A tryptophan on a beta strand offered its broad aromatic ring to the binder at this site on CyaY, an iron-sulfur cluster assembly protein from Moritella. The binder was a nanobody (VHH). Nothing was measured in a lab: every structure and outcome was a computational prediction.

Target sequence: MTDSEFHQQVDELLISFEEIIDDSDVELDYENSNSILTLYCRDGSQIILNKQTPLHQIWVATKTNGHHFELIHDVWVDNRTQQVLSAVLTDAVKNQGGENVSF

Starting nanobody: EVQLVESGGGLVQPGGSLRLSCAASGRTSGTYMKGWYRQAPGKGRELVAGIFVTDDDTGYADSVKGRFTISRDNAKNTLYLQMNSLRPEDTAVYYCAFLTASLGRDYRSNTVYWGQGTLVTVSS

Predicted starting complex, target first:
């Protein structure tokens, strides 16, 4: 995967997460700036997704954990825990504010 | 505001070691990740190593994995990069960075604070 392909895939993915939030009734605000997507959770904490182009990874900081996701067979997977990005975000939003949104 | 000052760069032979330090001063609340980036001549700035503030989880670029170690000393508000088995391709200006986010729902700001950089030259 080239850096350009990585940029395109991640940008599209982050937009899809924003659209999911926009289409939902949940109390979850977000901001996308400088290749960082920040989710502002109901308990006042944040979830931060940071694009790391040289590594072809998405780095995610939740209230409790850091994660490094890489694309394996079209799925973003944490290479240490084998957790899937969409599931980690879904769980973190629920844990950090009680909102239910499926990414 | 946060100020970051790197030190520990210099000239070293291939196979050698260096330890970089990044002293932070000012208000560092809201920092969620700290990292070392590098910029070789004619290239963009790239992440070398990062550490998550909440759980100390670390990540490394493939080119340095197994050779470089990021660490921090919270009491001294200092970030370190131990660089072992240095290669000529590691030659670059190294920058530390503190990645911050807002602390509350009503204030939304993401800022990356950078140091001025420290030069590492690996040459025989």
């Amino acid at each position: 995967m080239t850096d350009s392909e990585f940029h395109q895939q991640v940008d599209e993915l982050l937009i899809s997460f924003e659209e999911i939030i926009d289409d939902s009734d949940v109390e979850l605000d977000y901001e996308n700036s400088n290749s960082i997507l920040t989710l502002y959770c109901r308990d006042g904490s944040q979830i931060i997704l940071n694009k790391q182009t040289p590594l072809h990874q998405i780095w995610v900081a939740t209230k409790t954990n850091g994660h490094h996701f890489e694309l394996i067979h079209d799925v973003w997977v944490d290479n240490r825990t084998q957790q899937v990005l969409s599931a980690v975000l879904t769980d973190a939003v629920k844990n950090q504010g009680g909102e239910n949104v499926s990414f | 505001e946060v100020q970051l000052v790197e030190s520990g760069g210099g000239l070293v032979q291939p196979g050698g070691s260096l330890r970089l330090s990044c002293a932070a001063s000012g208000r560092t609340s809201g920092t969620y990740m700290k990292g070392w980036y590098r910029q070789a001549p004619g290239k963009g700035r790239e992440l070398v190593a990062g550490i998550f503030v909440t759980d100390d989880d670390t990540g490394y670029a493939d080119s340095v994995k197994g050779r470089f170690t990021i660490s921090r000393d919270n009491a001294k508000n200092t970030l370190y990069l131990q660089m072992n088995s240095l290669r000529p391709e590691d030659t670059a200006v190294y920058y530390c960075a503190f990645l911050t986010a807002s602390l509350g729902r009503d204030y939304r700001s993401n800022t990356v604070y950078w140091g001025q950089g420290t030069l590492v030259t690996v040459s025989s």

Numbering ran sequentially along each chain, with no antibody scheme. Initially, the binder's M33, L47 and F52 lay against that tryptophan, target W59, while CDR3 reached target D29, T38 and Y40. Each variant was made by substitution in the best design so far.

R108→K changed a CDR3 arginine that formed a salt bridge with target D29 and rested on target Y40. The takeaway was that predicted binding deteriorated. No reliable pose emerged. Lysine kept the charge, so arginine's reach or flat guanidinium group may have mattered in this version of the loop.

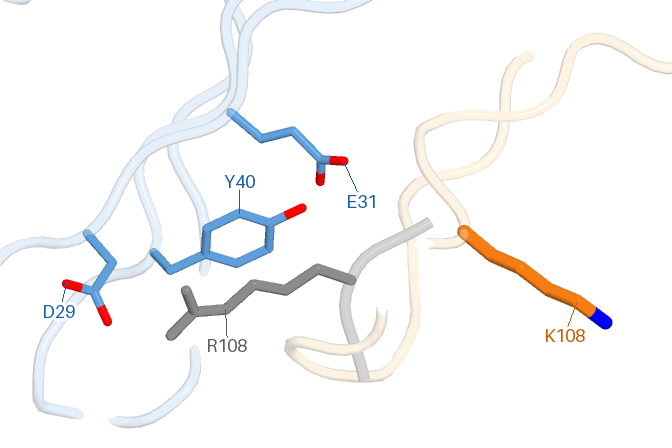
R108→K is overlaid on the earlier design's pose, with the old side chain gray, the new one orange, and target D29, E31 and Y40 blue. Each close-up shows one of several predicted models, with close polar atoms joined by dashes; the description keeps to bonds found in a majority of the models.

T54→I and D55→S came together in CDR2. T54 had grazed the target's T62 to G66 stretch, while D55 lay against target N65 and hydrogen-bonded to the G66 backbone. The variant went down as probably a much worse binder. It could not be placed with confidence, and either isoleucine's bulk or the loss of aspartate's contacts could have been responsible.

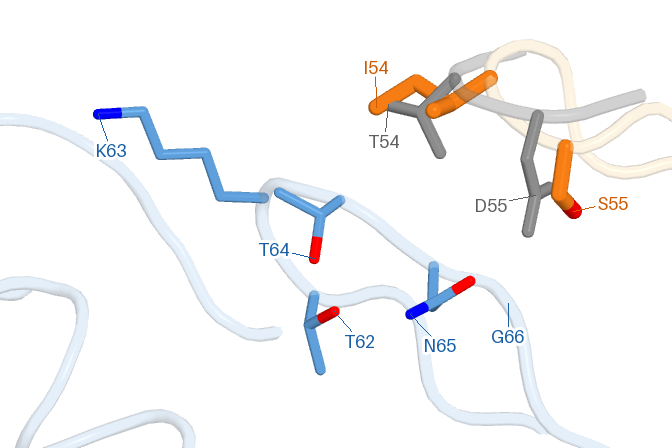
T54→I and D55→S are shown beside target T62 through G66.

L103→I and R105→G altered CDR3, where L103 had brushed target G44 and Q46 and R105 had no consistent partner. My read was a probable loss in affinity. The pose became uncertain. Such sparse contacts did not explain the loss, though glycine may have loosened the loop.

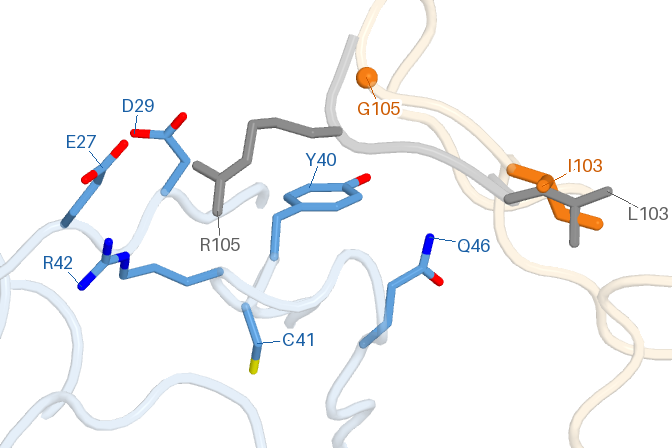
L103→I and R105→G appear with target E27, D29, Y40 and Q46.

A101→Y enlarged a CDR3 residue that skimmed target Q46 and I48, and R108→V replaced the partner of target D29 and Y40. The upshot was that modelled binding deteriorated sharply. No dependable pose remained. Tyrosine may have crowded the sheet, and valine could not form a salt bridge, but the effects were not separated.

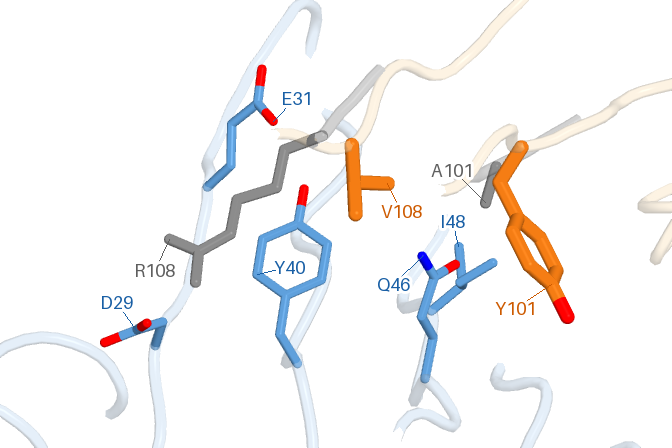
A101→Y and R108→V are drawn with target D29, Y40, Q46 and I48.

G104→D put an acid at a CDR3 position with no lasting target contact. This was noted as probably a neutral change. The aspartate found no partner either, which plausibly explained the result, and the starting design stood.

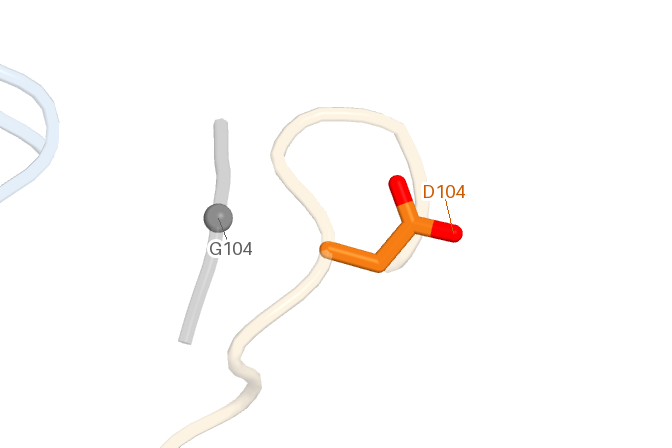
G104→D is shown with no target residue near enough to draw.

M33→I changed the CDR1 residue lying on target W59, and T54→V changed the threonine at the edge of the target's T62 to G66 stretch. I read this as a probable gain in affinity, and both were carried forward. I33 still met W59, while V54 now settled against target T64 and N65. Trading a hydroxyl for a methyl may have improved that fit, although the less flexible isoleucine could also have contributed.

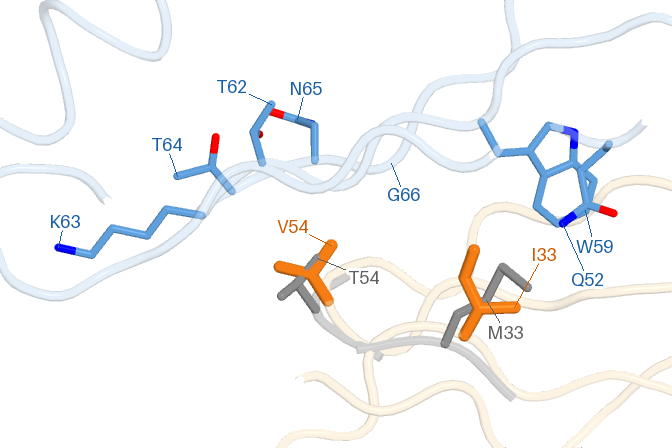
M33→I and T54→V appear with target Q52, W59, T64 and N65.

T58→V altered a CDR2 residue whose backbone hydrogen-bonded to target H68. In short, predicted binding held steady. V58 only grazed H68, suggesting that neither that bond nor the threonine hydroxyl was decisive. The substitution was not kept.

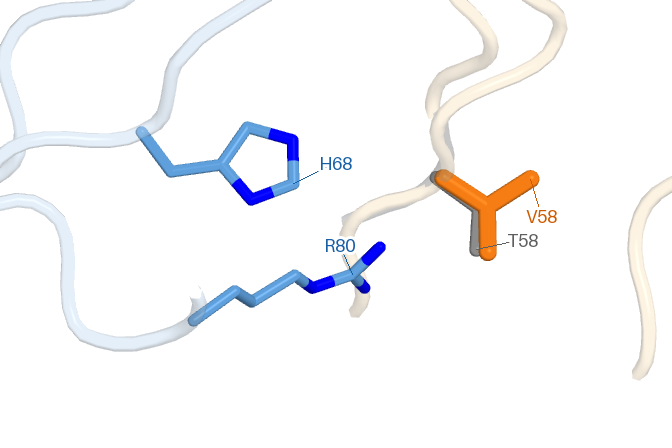
T58→V is shown near target H68 and R80.

D55→R reversed the charge of the CDR2 residue touching target N65 and G66. The verdict was probably a far weaker binder. No trustworthy pose was found. A long cation may have fitted poorly where the short aspartate had accepted a backbone hydrogen bond, especially with target R80 nearby.

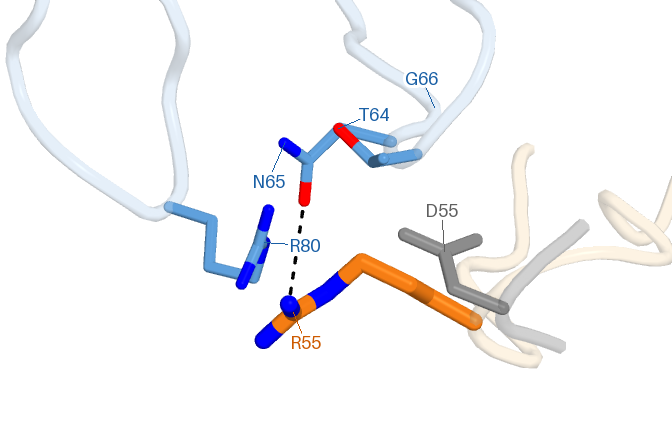
D55→R is drawn with target T64, N65, G66 and R80.

Y32→Q was paired with D55→S. In CDR1, Y32 had rested on target I48 and A61 and hydrogen-bonded to N50, while D55 held target N65 and G66. My reading was a likely loss in affinity. Q32 kept I48 and bonded to target Q46, but S55 scarcely reached the old partners. Binder L99 gained target I36 and N50, while binder D57 lost its hydrogen bond to target H68. Losing the ring, loosening CDR2, or both could have outweighed the new contacts.

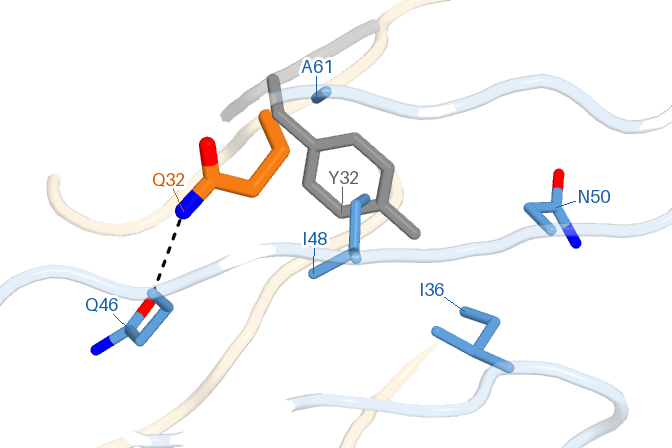
Y32→Q appears among target I36, Q46, I48, N50 and A61.

D57→E lengthened the CDR2 acid that bonded to target H68 and paired with target R80, and G59→L added a side chain where glycine just reached target W59. The takeaway here was a steep fall in predicted binding. E57 preserved both interactions and L59 pressed on W59 and H68, but binder L47 lost target Q52. The extra bulk may have shifted the framework, so added contacts did not guarantee a better fit.

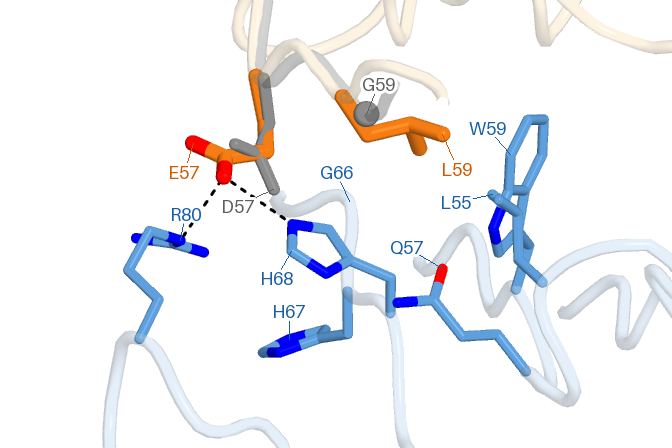
D57→E and G59→L are shown with target W59, H68 and R80.

G59→D changed only that glycine beside target W59. It was marked as probably a much worse binder. The complex had no convincing arrangement, perhaps because a carboxylate was forced into a tight space beside an aromatic ring.

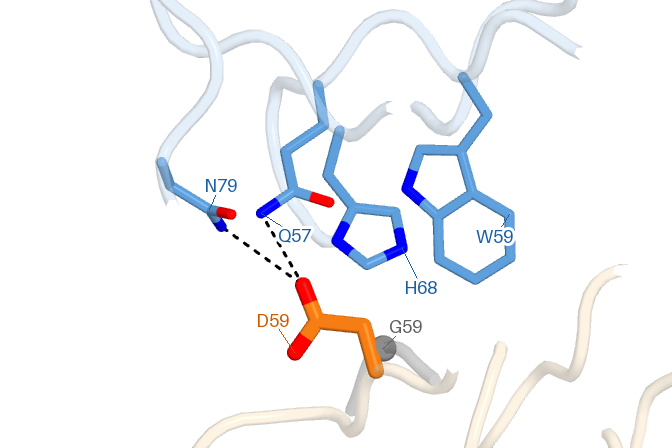
G59→D is drawn with target Q57, W59, H68 and N79.

Y107→L replaced a CDR3 tyrosine that had no regular contact with the target. My read was probably no real difference, and it was not retained. Leucine also stayed clear, suggesting that this side chain contributed little to the interface.

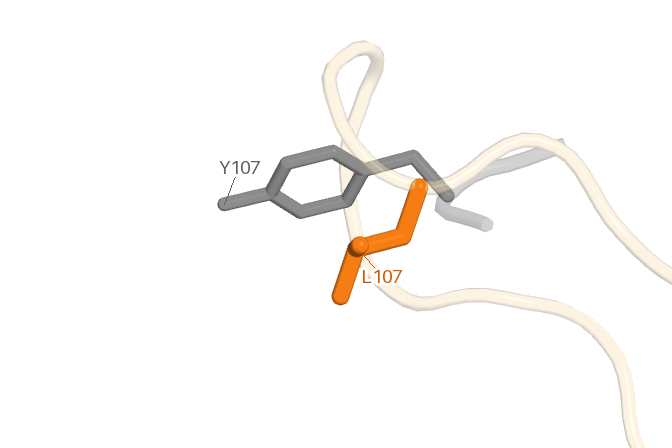
Y107→L appears with no target residue close enough to show.

Y32→F removed the hydroxyl from the ring that met target I48, A61 and N50, and A101→V enlarged the alanine near target Q46 and I48. The upshot was that predicted binding improved greatly, making this the best design so far. F32 lay against target I36, I48 and N50, and V101 against target T38 and I48. Binder N110 gained hydrogen bonds to target S33 and N34, while binder R108 left target Y40. Together, the nonpolar side chains probably covered the patch around I48 more snugly, though neither was tested alone.

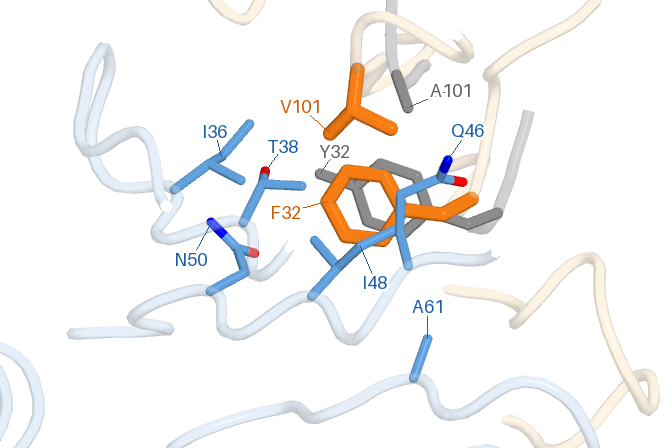
Y32→F and A101→V are shown with target I36, T38, I48 and N50.

F52→R replaced the CDR2 ring that spanned target W59, V60, A61, G66 and H68. This went down as probably a far worse binder. No pose could be trusted. A flexible, charged side chain presumably could not reproduce the ring's broad nonpolar packing.

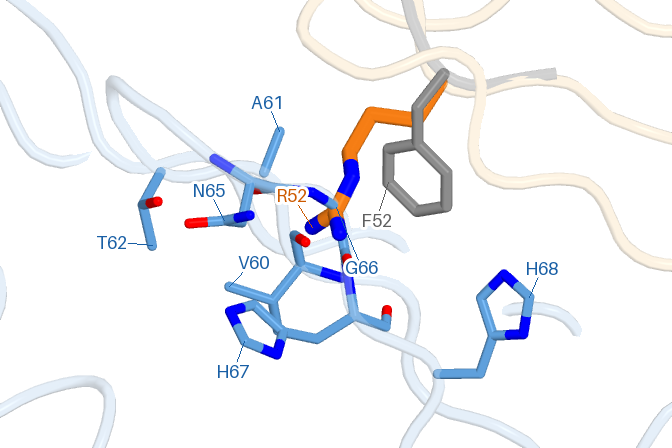
F52→R is overlaid on the earlier design's pose beside target V60, A61, G66 and H68.

F32→Y restored the hydroxyl on the ring touching target I36, I48 and N50. With it, N110→A trimmed a CDR3 asparagine hydrogen-bonded to target S33, N34, I36 and T38. I read the pair as a probable loss in affinity. Y32 regained its bond to N50 and binder R108 returned to target Y40, but A110 merely leaned on I36. The lost polar network was a plausible cause, although the tyrosine may have shared the cost.

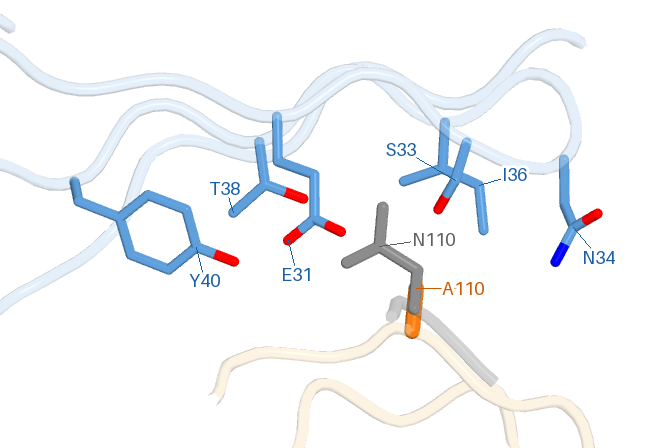
N110→A appears with target S33, N34, I36 and T38.

G59→N put a neutral amide where glycine lightly touched target W59 and H68. In short, computed binding deteriorated. N59 lay against both and hydrogen-bonded to target Q57, yet binder L47 again lost target Q52. Nonpolar, acidic and neutral polar replacements had now all appeared in poorer variants, which pointed to a lack of room.

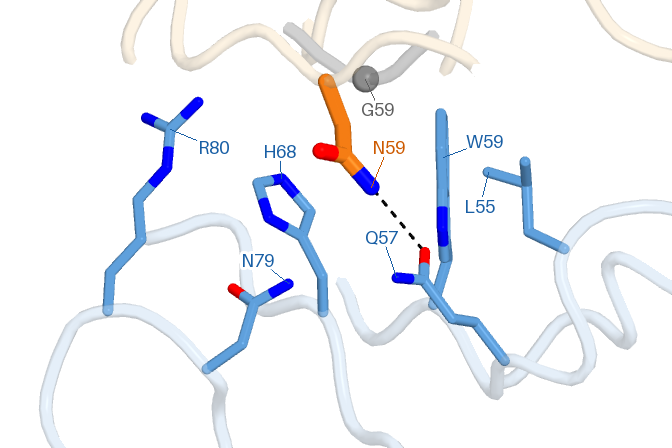
G59→N is drawn with target Q57, W59 and H68.

L103→E made an acid of the CDR3 leucine that brushed target Q46. The verdict was probably a better binder, and it was kept. E103 still only skimmed Q46, but binder R108 now nestled against target D29 and Y40. The glutamate's own contacts did not explain the gain; it may have suited an exposed position and let the loop resettle.

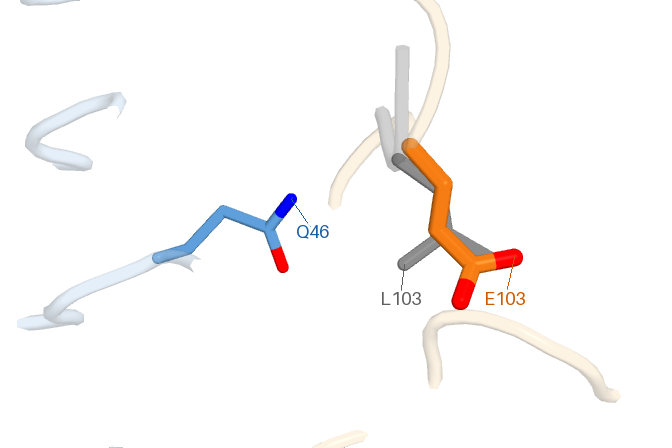
L103→E is shown beside target Q46.

R108→K was tried again, with the arginine now resting on target D29 and Y40 and salt-bridged to D29. My reading was probably no real change in affinity, so arginine stayed. Lysine kept those interactions and also touched target E31. Unlike the starting design, this background apparently accommodated either cation.

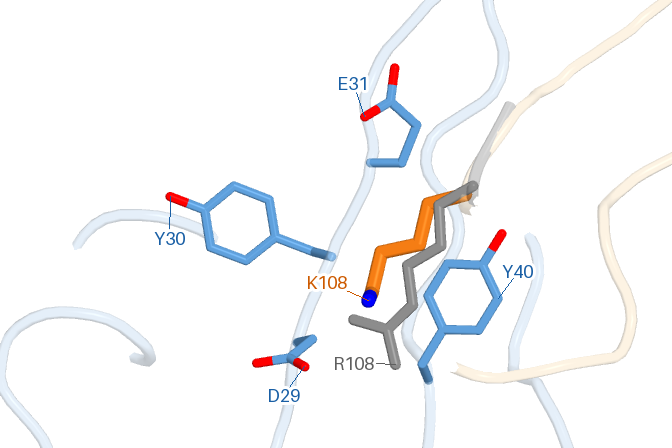
R108→K appears with target D29, Y30, E31 and Y40.

G104→D also returned, at a glycine that still lacked a steady partner. The takeaway was that predicted binding improved, and the substitution was retained. D104 only grazed target Y40, but binder R105 now formed salt bridges with target E27 and D29 and bonded to the Y40 backbone, while binder R108 gave up its bridge to D29. Aspartate may have steered R105 toward these acids, in a way that depended on substitutions acquired since its neutral showing.

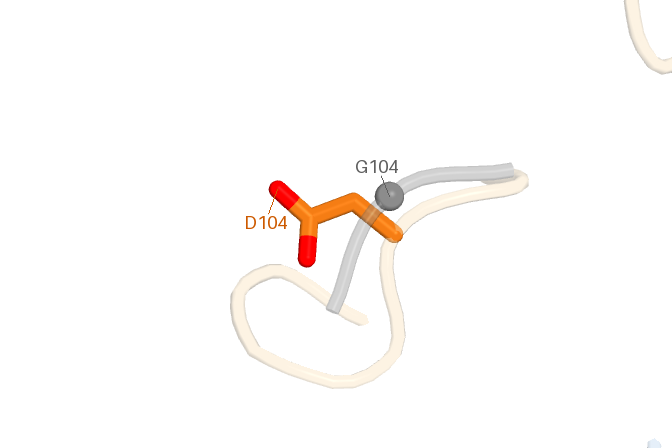
G104→D is drawn without target residues, none being close enough.

That variant was the overall best, predicted to bind far better than the start. It carried Y32→F, M33→I, T54→V, A101→V, L103→E and G104→D.

Final nanobody: EVQLVESGGGLVQPGGSLRLSCAASGRTSGTFIKGWYRQAPGKGRELVAGIFVVDDDTGYADSVKGRFTISRDNAKNTLYLQMNSLRPEDTAVYYCAFLTVSEDRDYRSNTVYWGQGTLVTVSS

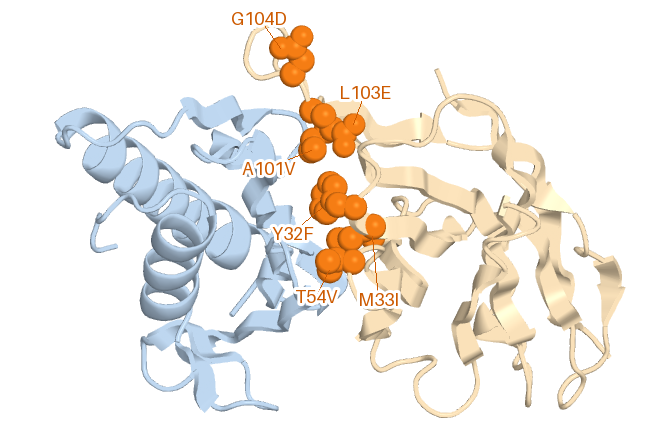
The whole final complex is shown with the target pale blue, the binder pale orange and the side chains that differ from the start as orange spheres.

The predictions favored a nonpolar core laid across the target's sheet. Binder F52, I33 and L47 gathered around target W59, while an aromatic F32 and a compact V101 covered the patch around target I48. A small nonpolar V54 met target T64 and N65. The changes at binder positions 32, 33, 54 and 101 arrived in pairs, so their individual worth remained uncertain.

Around that core, the predictions favored matched polar groups: short acids at binder 55 and 57 for target G66, H68 and R80, an asparagine at 110 for the target's S33 to T38 stretch, and cations at 105 and 108 facing target E27, D29 and Y40. Acids at binder 103 and 104 seemed to help indirectly, the latter only in the later background. The clearest things to avoid were a side chain in place of binder G59 and arginine at 52 or 55. Tyrosine at 101, isoleucine at 54, and trimming D55, R105, R108 or N110 were also suspect, though each was seen only alongside another substitution.